The target was a xylose isomerase-like TIM barrel domain-containing protein from Eubacteriales.

Target sequence: MIDFAINVEMLYPGMDICEKIERVHAAGFQAIEFWGWQDKDLAKLKATCKHLGVKVRAFSGTGDWSLCDREHSGEYIDWIKKTIEVAKDLECDTLILFPNHFTPNGCADFRSKYSHEAMIANITATLTRLAPVLEAANMTVLLEPICNIGSDGGMSVTDTSVGADIVRAVGSPSVKLLCDVFHMQMMHGKLLQNITDNMDIVPYVHIADAPDRHEPGTGEIHFDYLLPQLKANGYDSTICFEYVPAGEAEEGFPAIKRLCDMLA

Starting nanobody (both chains numbered sequentially): QVQLVESGGGLVQPGGSLRLSCAASGFDIRNFYMSWVRQAPGEGFEWVSSISSNGYRYDGDSAKGRFTTSRDDAKNTLYLQMSNLQPEDTGVYYCATTKVFFGIIIFTSWGQGTQVTVSS

A model of the two together, with the target as the first chain:
């Protein structure tokens, strides 16, 4: 059975996350996602989610170090261990990991330090070291390929097939792939084929339209074809809406709810 | 309550130096990217520089080679050391807490700013 979540980070800019959660819960969402935890009042967040019966479905696990940088793989792993404790406190079992961490200049760029092949090997090695920690903690991490448009070419894993190869090489039930259809459309297209070819390792799909990353229906992706076909091919896991509202946030919720109802 | 208070601005001649400070209260800056942002008269906001929770610095084009951002987490204070100031550096300088995502810089809490004026 497909379950739905909404990422609240880009909704209601400047608003406290707990108020954002109240707003999306009032609109009918029972599961949320957010980015990093460091700027959140975790006690208030936990209490709000418990009061409303809202699940924290996933949040970003990547901090200020990159998977593709083997020099700091120890610091990366230590950060994930700390983040696991936060996740447990929020009753969240899923973290989203980026190949390169984001920076004000785009992303941390390691092309002068490593070849592309070395970056892939570094990611694989760090995730392999992390796997037993995740397994012991009953945590899942999702590697998310990210398009290069916002990083001037510095993102180490941009293609779904490369991300899938890494996840399969790690070979842990705790290390899976996130398919973000916005990033996929911006890099290679073939959205349905890439997800269905990797269905066994993709428990989580991000949805936003392209090229402007707004609500479904504002761009070029044919969601009325894509989503029913994913379901028909046996997708039974999470779909999370992560987008920049084109206008006021509430104006976009009907389009999202229509897609959720279509897949029910 | 979250507050950011900038200080250290003033009038300097071209080629001069200033050190800006940003005192934070109501939260610990150690958990945040901290940024300097400026606004020249009649212009929009321009990102000047950021420093991560781990001390890594990221500079905008205007800051490279001339400005150095630093943080003292024990004092809950952000600094901007500016050198070789030119008239185009005139503006109000703001301290802000920052998130970064996919090439987007999001400024979440702001100070009231401190005026820097560079003129002969």
């Amino acid at each position: 059975m497909i379950d739905f979540a909404i990422n609240v980070e880009m909704l209601y800019p400047g608003m406290d996350i707990c108020e954002k959660i109240e707003r999306v819960h009032a609109a009918g969402f029972q599961a949320i996602e957010f980015w990093g935890w460091q700027d959140k009042d975790l006690a208030k967040l936990k209490a709000t989610c418990k009061h409303l019966g809202v699940k924290v479905r996933a949040f970003s696990g990547t901090g200020d170090w990159s998977l593709c940088d083997r020099e700091h793989s120890g610091e990366y792993i230590d950060w994930i261990k700390k983040t696991i404790e936060v996740a447990k406190d929020l009753e969240c079992d899923t973290l989203i990991l980026f190949p390169n961490h984001f920076t004000p200049n785009g992303c941390a760029d390691f092309r002068s330090k490593y070849s592309h092949e070395a970056m892939i090997a570094n990611i694989t090695a760090t995730l392999t070291r992390l796997a037993p920690v995740l397994e012991a903690a009953n945590m899942t991490v999702l590697l998310e390929p990210i398009c290069n448009i916002g990083s001037d070419g510095g993102m180490s894993v941009t293609d779904t097939s490369v991300g899938a190869d890494i996840v399969r090489a790690v070979g842990s039930p705790s290390v899976k792939l996130l398919c973000d259809v916005f990033h996929m459309q911006m890099m290679h297209g073939k959205l349905l084929q890439n997800i269905t070819d990797n269905m066994d390792i993709v428990p989580y799909v991000h949805i936003a339209d392209a090229p402007d990353r707004h609500e479904p229906g504002t761009g070029e992706i044919h969601f009325d074809y894509l989503l029913p076909q994913l379901k028909a091919n046996g997708y039974d896991s999470t779909i999370c809406f992560e987008y920049v509202p084109a206008g006021e946030a509430e104006e976009g919720f009907p389009a999202i709810k229509r897609l959720c109802d279509m897949l029910a | 309550q979250v507050q950011l208070v900038e200080s250290g601005g003033g009038l300097v001649q071209p080629g001069g130096s200033l050190r800006l400070s940003c005192a934070a209260s109501g939260f610990d800056i150690r958990n945040f990217y901290m940024s300097w942002v400026r606004q020249a008269p009649g212009e929009g906001f321009e990102w000047v520089s950021s420093i991560s929770s781990n001390g890594y610095r990221y500079d905008g084009d205007s800051a490279k080679g001339r400005f150095t951002t630093s943080r003292d987490d024990a004092k809950n204070t952000l600094y901007l050391q500016m050198s070789n100031l030119q008239p185009e550096d005139t503006g109000v300088y703001y301290c802000a807490t920052t998130k970064v995502f996919f090439g987007i810089i999001i400024f979440t809490s702001w100070g009231q700013g401190t005026q820097v004026t560079v003129s002969s």

All structures and binding changes reported here were computed by structure prediction, not measured.

## Design 1

The first design carried N31H+K99F+F102W. Binder N31 had touched target Q38, K99 had formed salt bridges with target E9 and D39, and binder F102 had packed against target F102, I146 and H183, among others. Versus the starting nanobody, the design was predicted to bind worse. It could not be placed reliably, and the loss of the salt bridges was one possible cause.

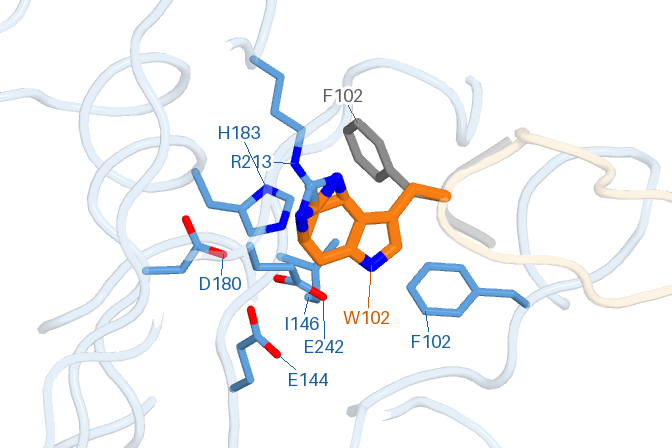
Binder F102W near target F102, I146 and H183, with the old side chain gray, the new one orange and target residues blue. Dashes in these pictures mark polar contacts in a single prediction; only those that persist from model to model count as bonds in the text.

## Design 2

Y56F+V100L+F102S altered CDR2 and CDR3. Binder Y56 had grazed target W65, V100 had rested on target F102, T103 and P104, and binder F102 had reached target I146 and H183. Relative to the starting nanobody, the mutations strengthened the predicted association, and this design became the current lead. F56 now packed on target W65, L100 kept the valine's partners, and S102 retained only target F102. Better nonpolar packing may have helped, although no mutation was tested alone.

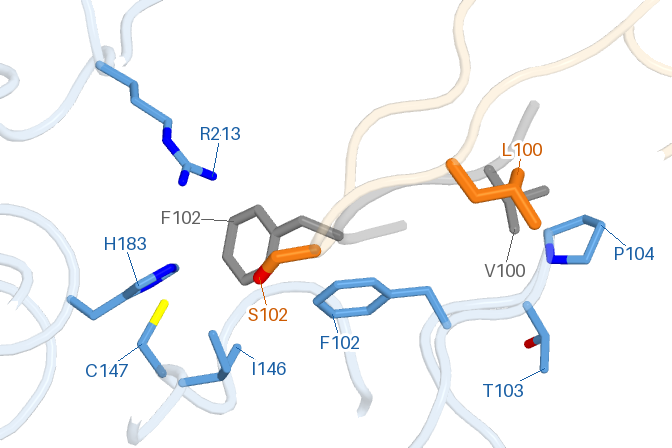
F102S and V100L beside target F102, T103, P104 and I146.

## Design 3

In N31L+Y58F+I104T, the original residues had contacted target Q38 (N31), T103 and P104 (Y58) and, marginally, M10, R213 and V244 (I104). Predicted affinity stood below that of the current lead. No dependable pose emerged to explain the drop.

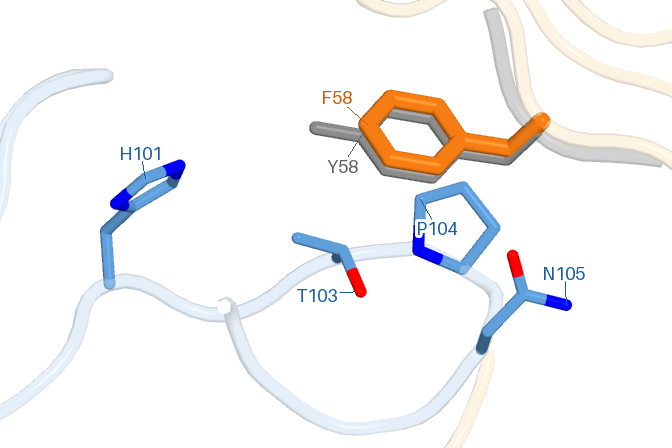
Y58F beside target T103 and P104.

## Design 4

N54R+K99W+I104L replaced N54, loosely adjacent to target D64 and W65, the salt-bridging K99, and I104, near target M10. Versus the current lead, the design was expected to bind far worse. Its placement was uncertain. As in design 1, an aromatic residue at 99 could not pair with the target's acidic E9 and D39, a plausible but unisolated cause.

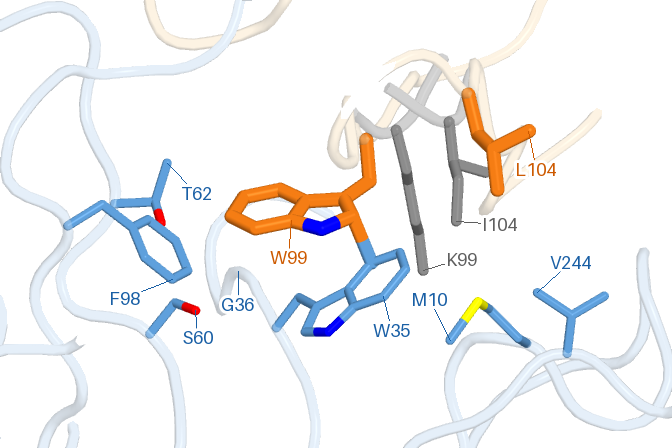
K99W and I104L near target M10, W35 and F98.

## Design 5

Before Y33D+S102A+G103Y, binder Y33 hydrogen-bonded to target D64 and packed on P104, S102 touched target F102, and G103 skimmed target G150. The mutations left the predicted association essentially unaltered, and the lead was kept. Y103 lay against target F102, I146 and neighbouring residues and bonded to the C147 backbone, while D33 sat near the like-charged target D64. Gain and repulsion may have cancelled.

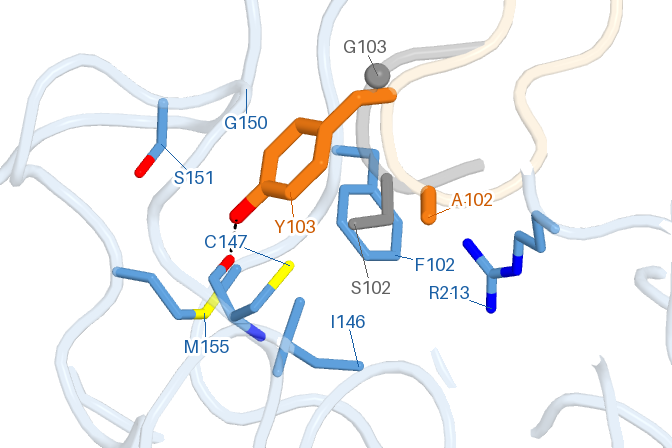
G103Y and S102A near target F102, I146 and C147.

## Design 6

N31S+S52R+F101W changed N31, on target Q38, S52, at the edge of target D64, and F101, which packed among target W35, F98, F102, R213 and E242. Modelled affinity stood far below that of the current lead. No trustworthy pose was found; tryptophan may have overfilled an already enclosed site.

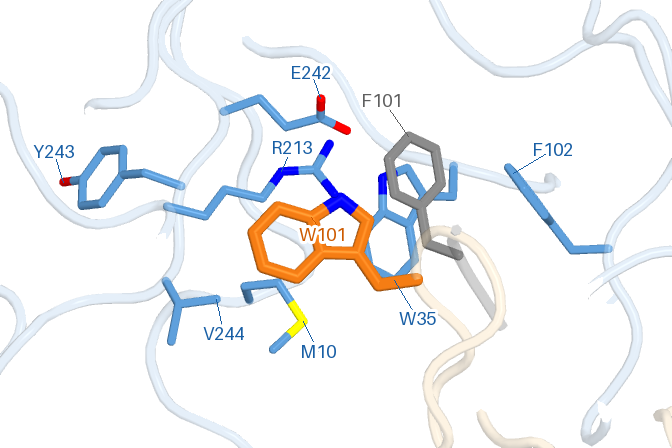
F101W near target W35, F102, R213 and E242.

## Design 7

F32Y added a hydroxyl to a CDR1 ring that lay against target D39. Versus the current lead, it was predicted to bind about equally well and was not retained. Y32 kept the same contact, suggesting that the hydroxyl contributed little. Binder F101 meanwhile traded target F98 and F102 for M10.

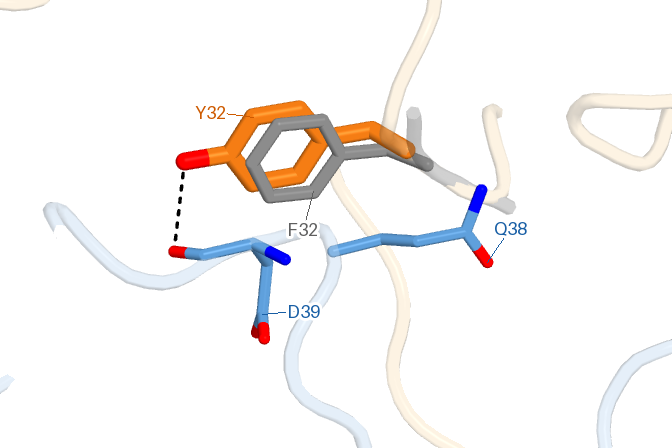
F32Y beside target Q38 and D39.

## Design 8

F101G removed the CDR3 ring lodged among target W35, F98, F102, R213 and E242. Relative to the current lead, it greatly strengthened the computed association and was carried forward. G101 made little contact itself, but neighbouring S102 left target F102 and hydrogen-bonded to target H183 and R213. Binder S53 lost its bond to target D64. The ring had probably fitted poorly beside charged residues, and glycine's small size and flexibility may have let the loop settle against them.

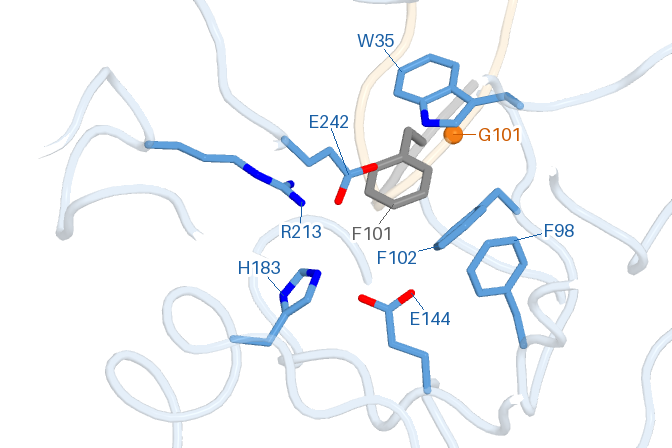
F101G near target W35, F98, H183, R213 and E242.

## Design 9

S102Y replaced the serine that now bonded to target H183 and R213 and touched W35. Predicted affinity stood roughly level with that of the current lead, which was kept. Y102 instead packed against target F102, I146, M155 and H183 and hydrogen-bonded to S151 and the C147 backbone. One set of interactions apparently substituted for the other.

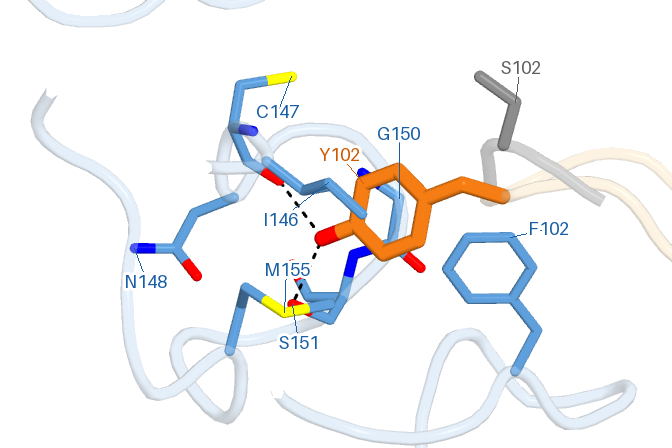
S102Y beside target F102, I146, C147 and S151.

## Design 10

Y33R+S53D+Y58T replaced both binder tyrosines resting on target P104, together with S53, which lay just within reach of target Q38 and D64. Versus the current lead, the design was predicted to bind far worse. The pose was unresolved, but lost packing on the proline and an acid near target D64 were possible liabilities.

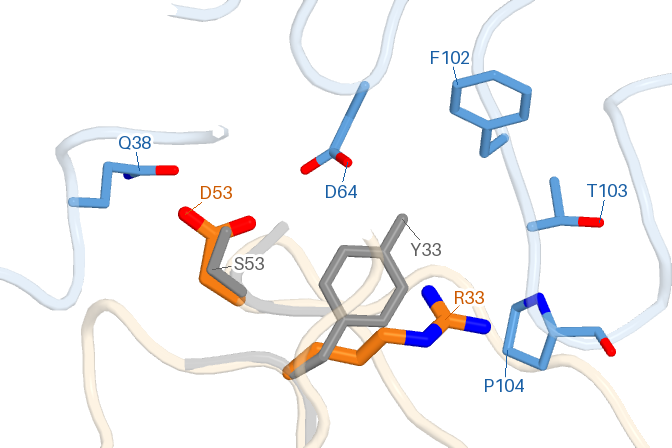
Y33R and S53D, overlaid on the lead's pose, near target Q38, D64 and P104.

## Design 11

In S50K+Y58S+G103Y, binder S50 and Y58 had both packed on target P104, and G103 had brushed target F102. Relative to the current lead, the mutations greatly weakened the predicted association. No reliable complex was obtained. A long, charged lysine may have been ill suited to the nonpolar proline.

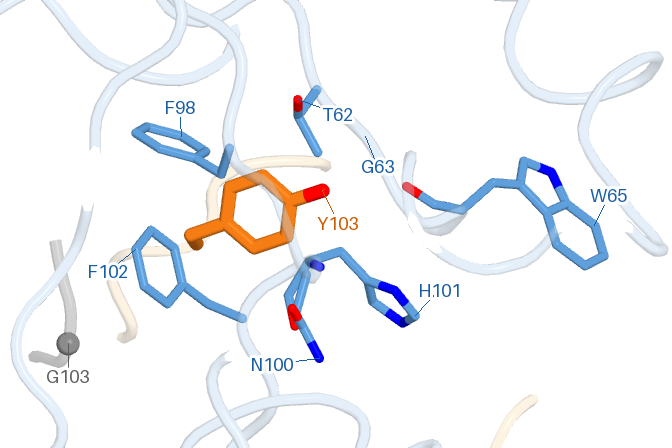
G103Y, overlaid on the lead's pose, near target W65, F98 and F102.

## Design 12

S52R lengthened a CDR2 residue that had only grazed target D64. Computed affinity stood below that of the current lead. R52 formed a salt bridge with target D64 and hydrogen bonds to H101 and the nearby backbone, yet binder N54 lost its own bond to D64. That displacement, or the cost of confining an arginine, may have outweighed the new contacts.

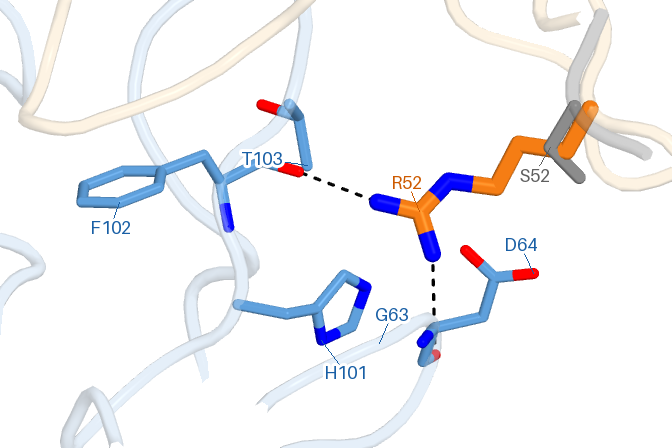
S52R beside target D64, H101 and F102.

## Design 13

Y58V+I105V+T108D altered Y58, on target T103 and P104, I105, also on P104, and T108, barely in contact with target G14. Versus the current lead, the design was predicted to bind far better and replaced it. V58 kept only target T103, V105 stayed on P104, and D108 hydrogen-bonded to the target G14 backbone. Binder N54 also gained bonds to target Q38 and D64. Smaller side chains may have let CDR2 seat more closely, though the individual contributions were not separated.

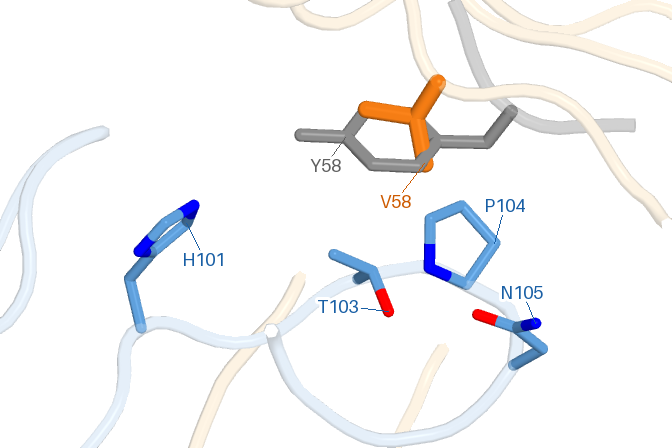
Y58V beside target T103, P104 and N105.

## Design 14

N54Y+F56V+G103Y replaced N54, bonded to target Q38 and D64, F56, packed on target D64 and W65, and G103, close to target F102. Relative to the current lead, the mutations weakened the modelled association. Y54 lacked the side-chain bonds, V56 scarcely reached target W65, and binder S102 lost its bond to target E242. Y103's new packing around target I146 apparently did not compensate.

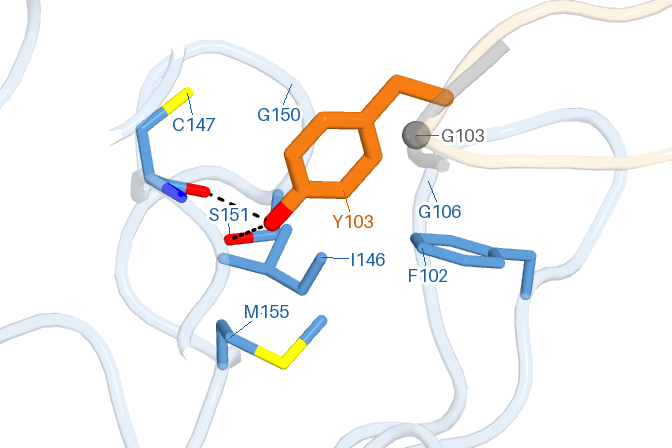
G103Y beside target F102, I146, C147 and M155.

## Design 15

F32H+S53V+N54A changed the residues lying on target D39 (F32), Q38 (S53), and Q38, D64 and W65 (N54). Predicted affinity stood about level with that of the current lead, which remained in place. H32 and V53 preserved their packing, and the backbones of both V53 and A54 bonded to target D64. The asparagine side chain therefore seemed dispensable when such backbone bonds were available.

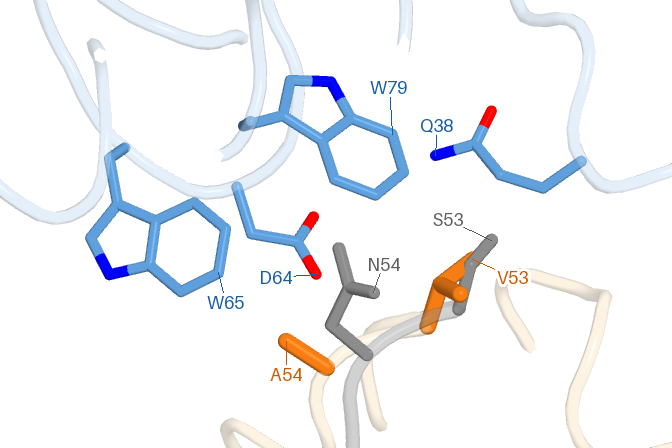
N54A and S53V near target Q38, D64 and W65.

## Design 16

In F32L+S53R+F107H, binder F32 had packed on target D39 and S53 on target Q38, while F107 had no persistent target contact. Versus the current lead, the design was expected to bind far worse. L32 kept its contact and H107 made none. R53 formed a salt bridge with target D64, but binder S52 and N54 lost hydrogen bonds. As in design 12, arginine may have disrupted the existing network.

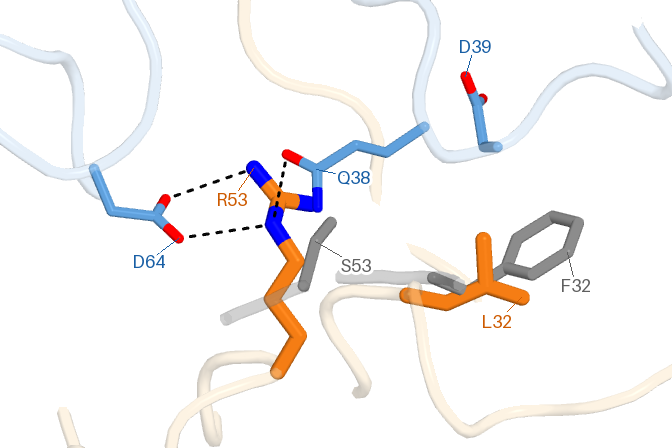
S53R and F32L near target Q38, D39 and D64.

## Design 17

Y33P+F56L+V105L altered Y33 and V105, both on target P104, and F56, on target D64 and W65. Relative to the current lead, the mutations greatly weakened the predicted association. L105 retained its contact, but P33 and L56 no longer engaged the target, and binder S52 and N54 lost hydrogen bonds. Removing both rings, or constraining the backbone with proline, probably loosened this side of the interface.

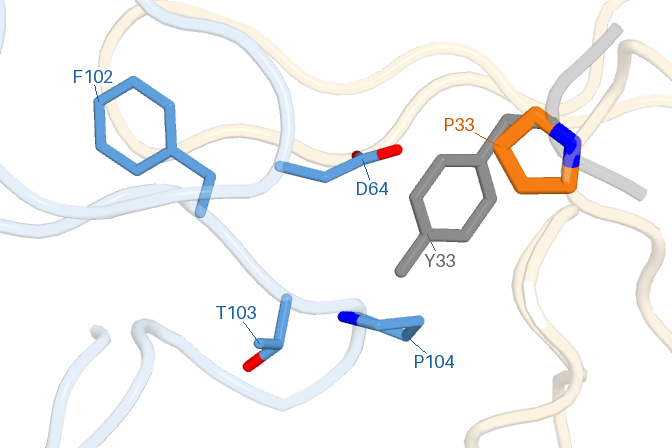
Y33P near target D64 and P104.

## Features favoured by the predictions

Design 13 was the best overall, with a confidently modelled interface and far better predicted binding than the starting nanobody. It carried Y56F+Y58V+V100L+F101G+F102S+I105V+T108D.

Final sequence: QVQLVESGGGLVQPGGSLRLSCAASGFDIRNFYMSWVRQAPGEGFEWVSSISSNGFRVDGDSAKGRFTTSRDDAKNTLYLQMSNLQPEDTGVYYCATTKLGSGIVIFDSWGQGTQVTVSS

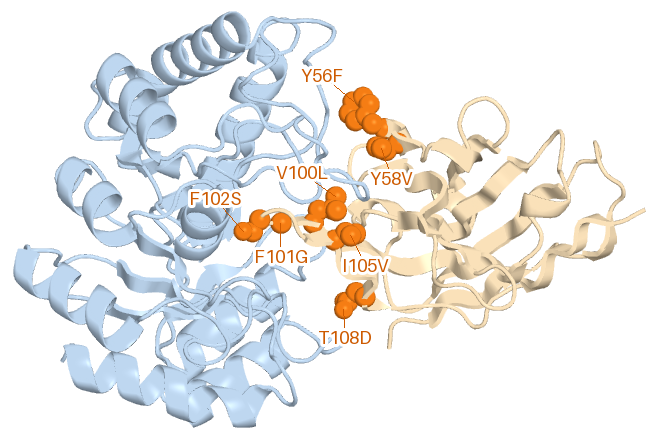
The final complex, with the target pale blue, the binder pale orange and mutated side chains as orange spheres.

The clearest preference, isolated by a single mutation, was for glycine over phenylalanine at binder position 101. Beside it, serine at 102 bonded to target H183, R213 and E242, although tyrosine served comparably. The favoured design also kept K99 against target E9 and D39, aliphatic residues at 104 and 106 on target M10 and W35, and D108 at the target G14 backbone.

Around target T103 and P104, the predictions favoured nonpolar packing from binder Y33, W47, V58, L100 and V105. Around target D64 and W65, they favoured an aromatic ring at binder 56 and compact residues at 52 to 54 that preserved hydrogen bonding to D64.

Arginine at binder 52 was disfavoured despite its salt bridge. On the weaker evidence of combined mutations, the predictions also argued against arginine at 53 or 54, aromatic replacements for K99, tryptophan at 101, and lysine or arginine facing target P104.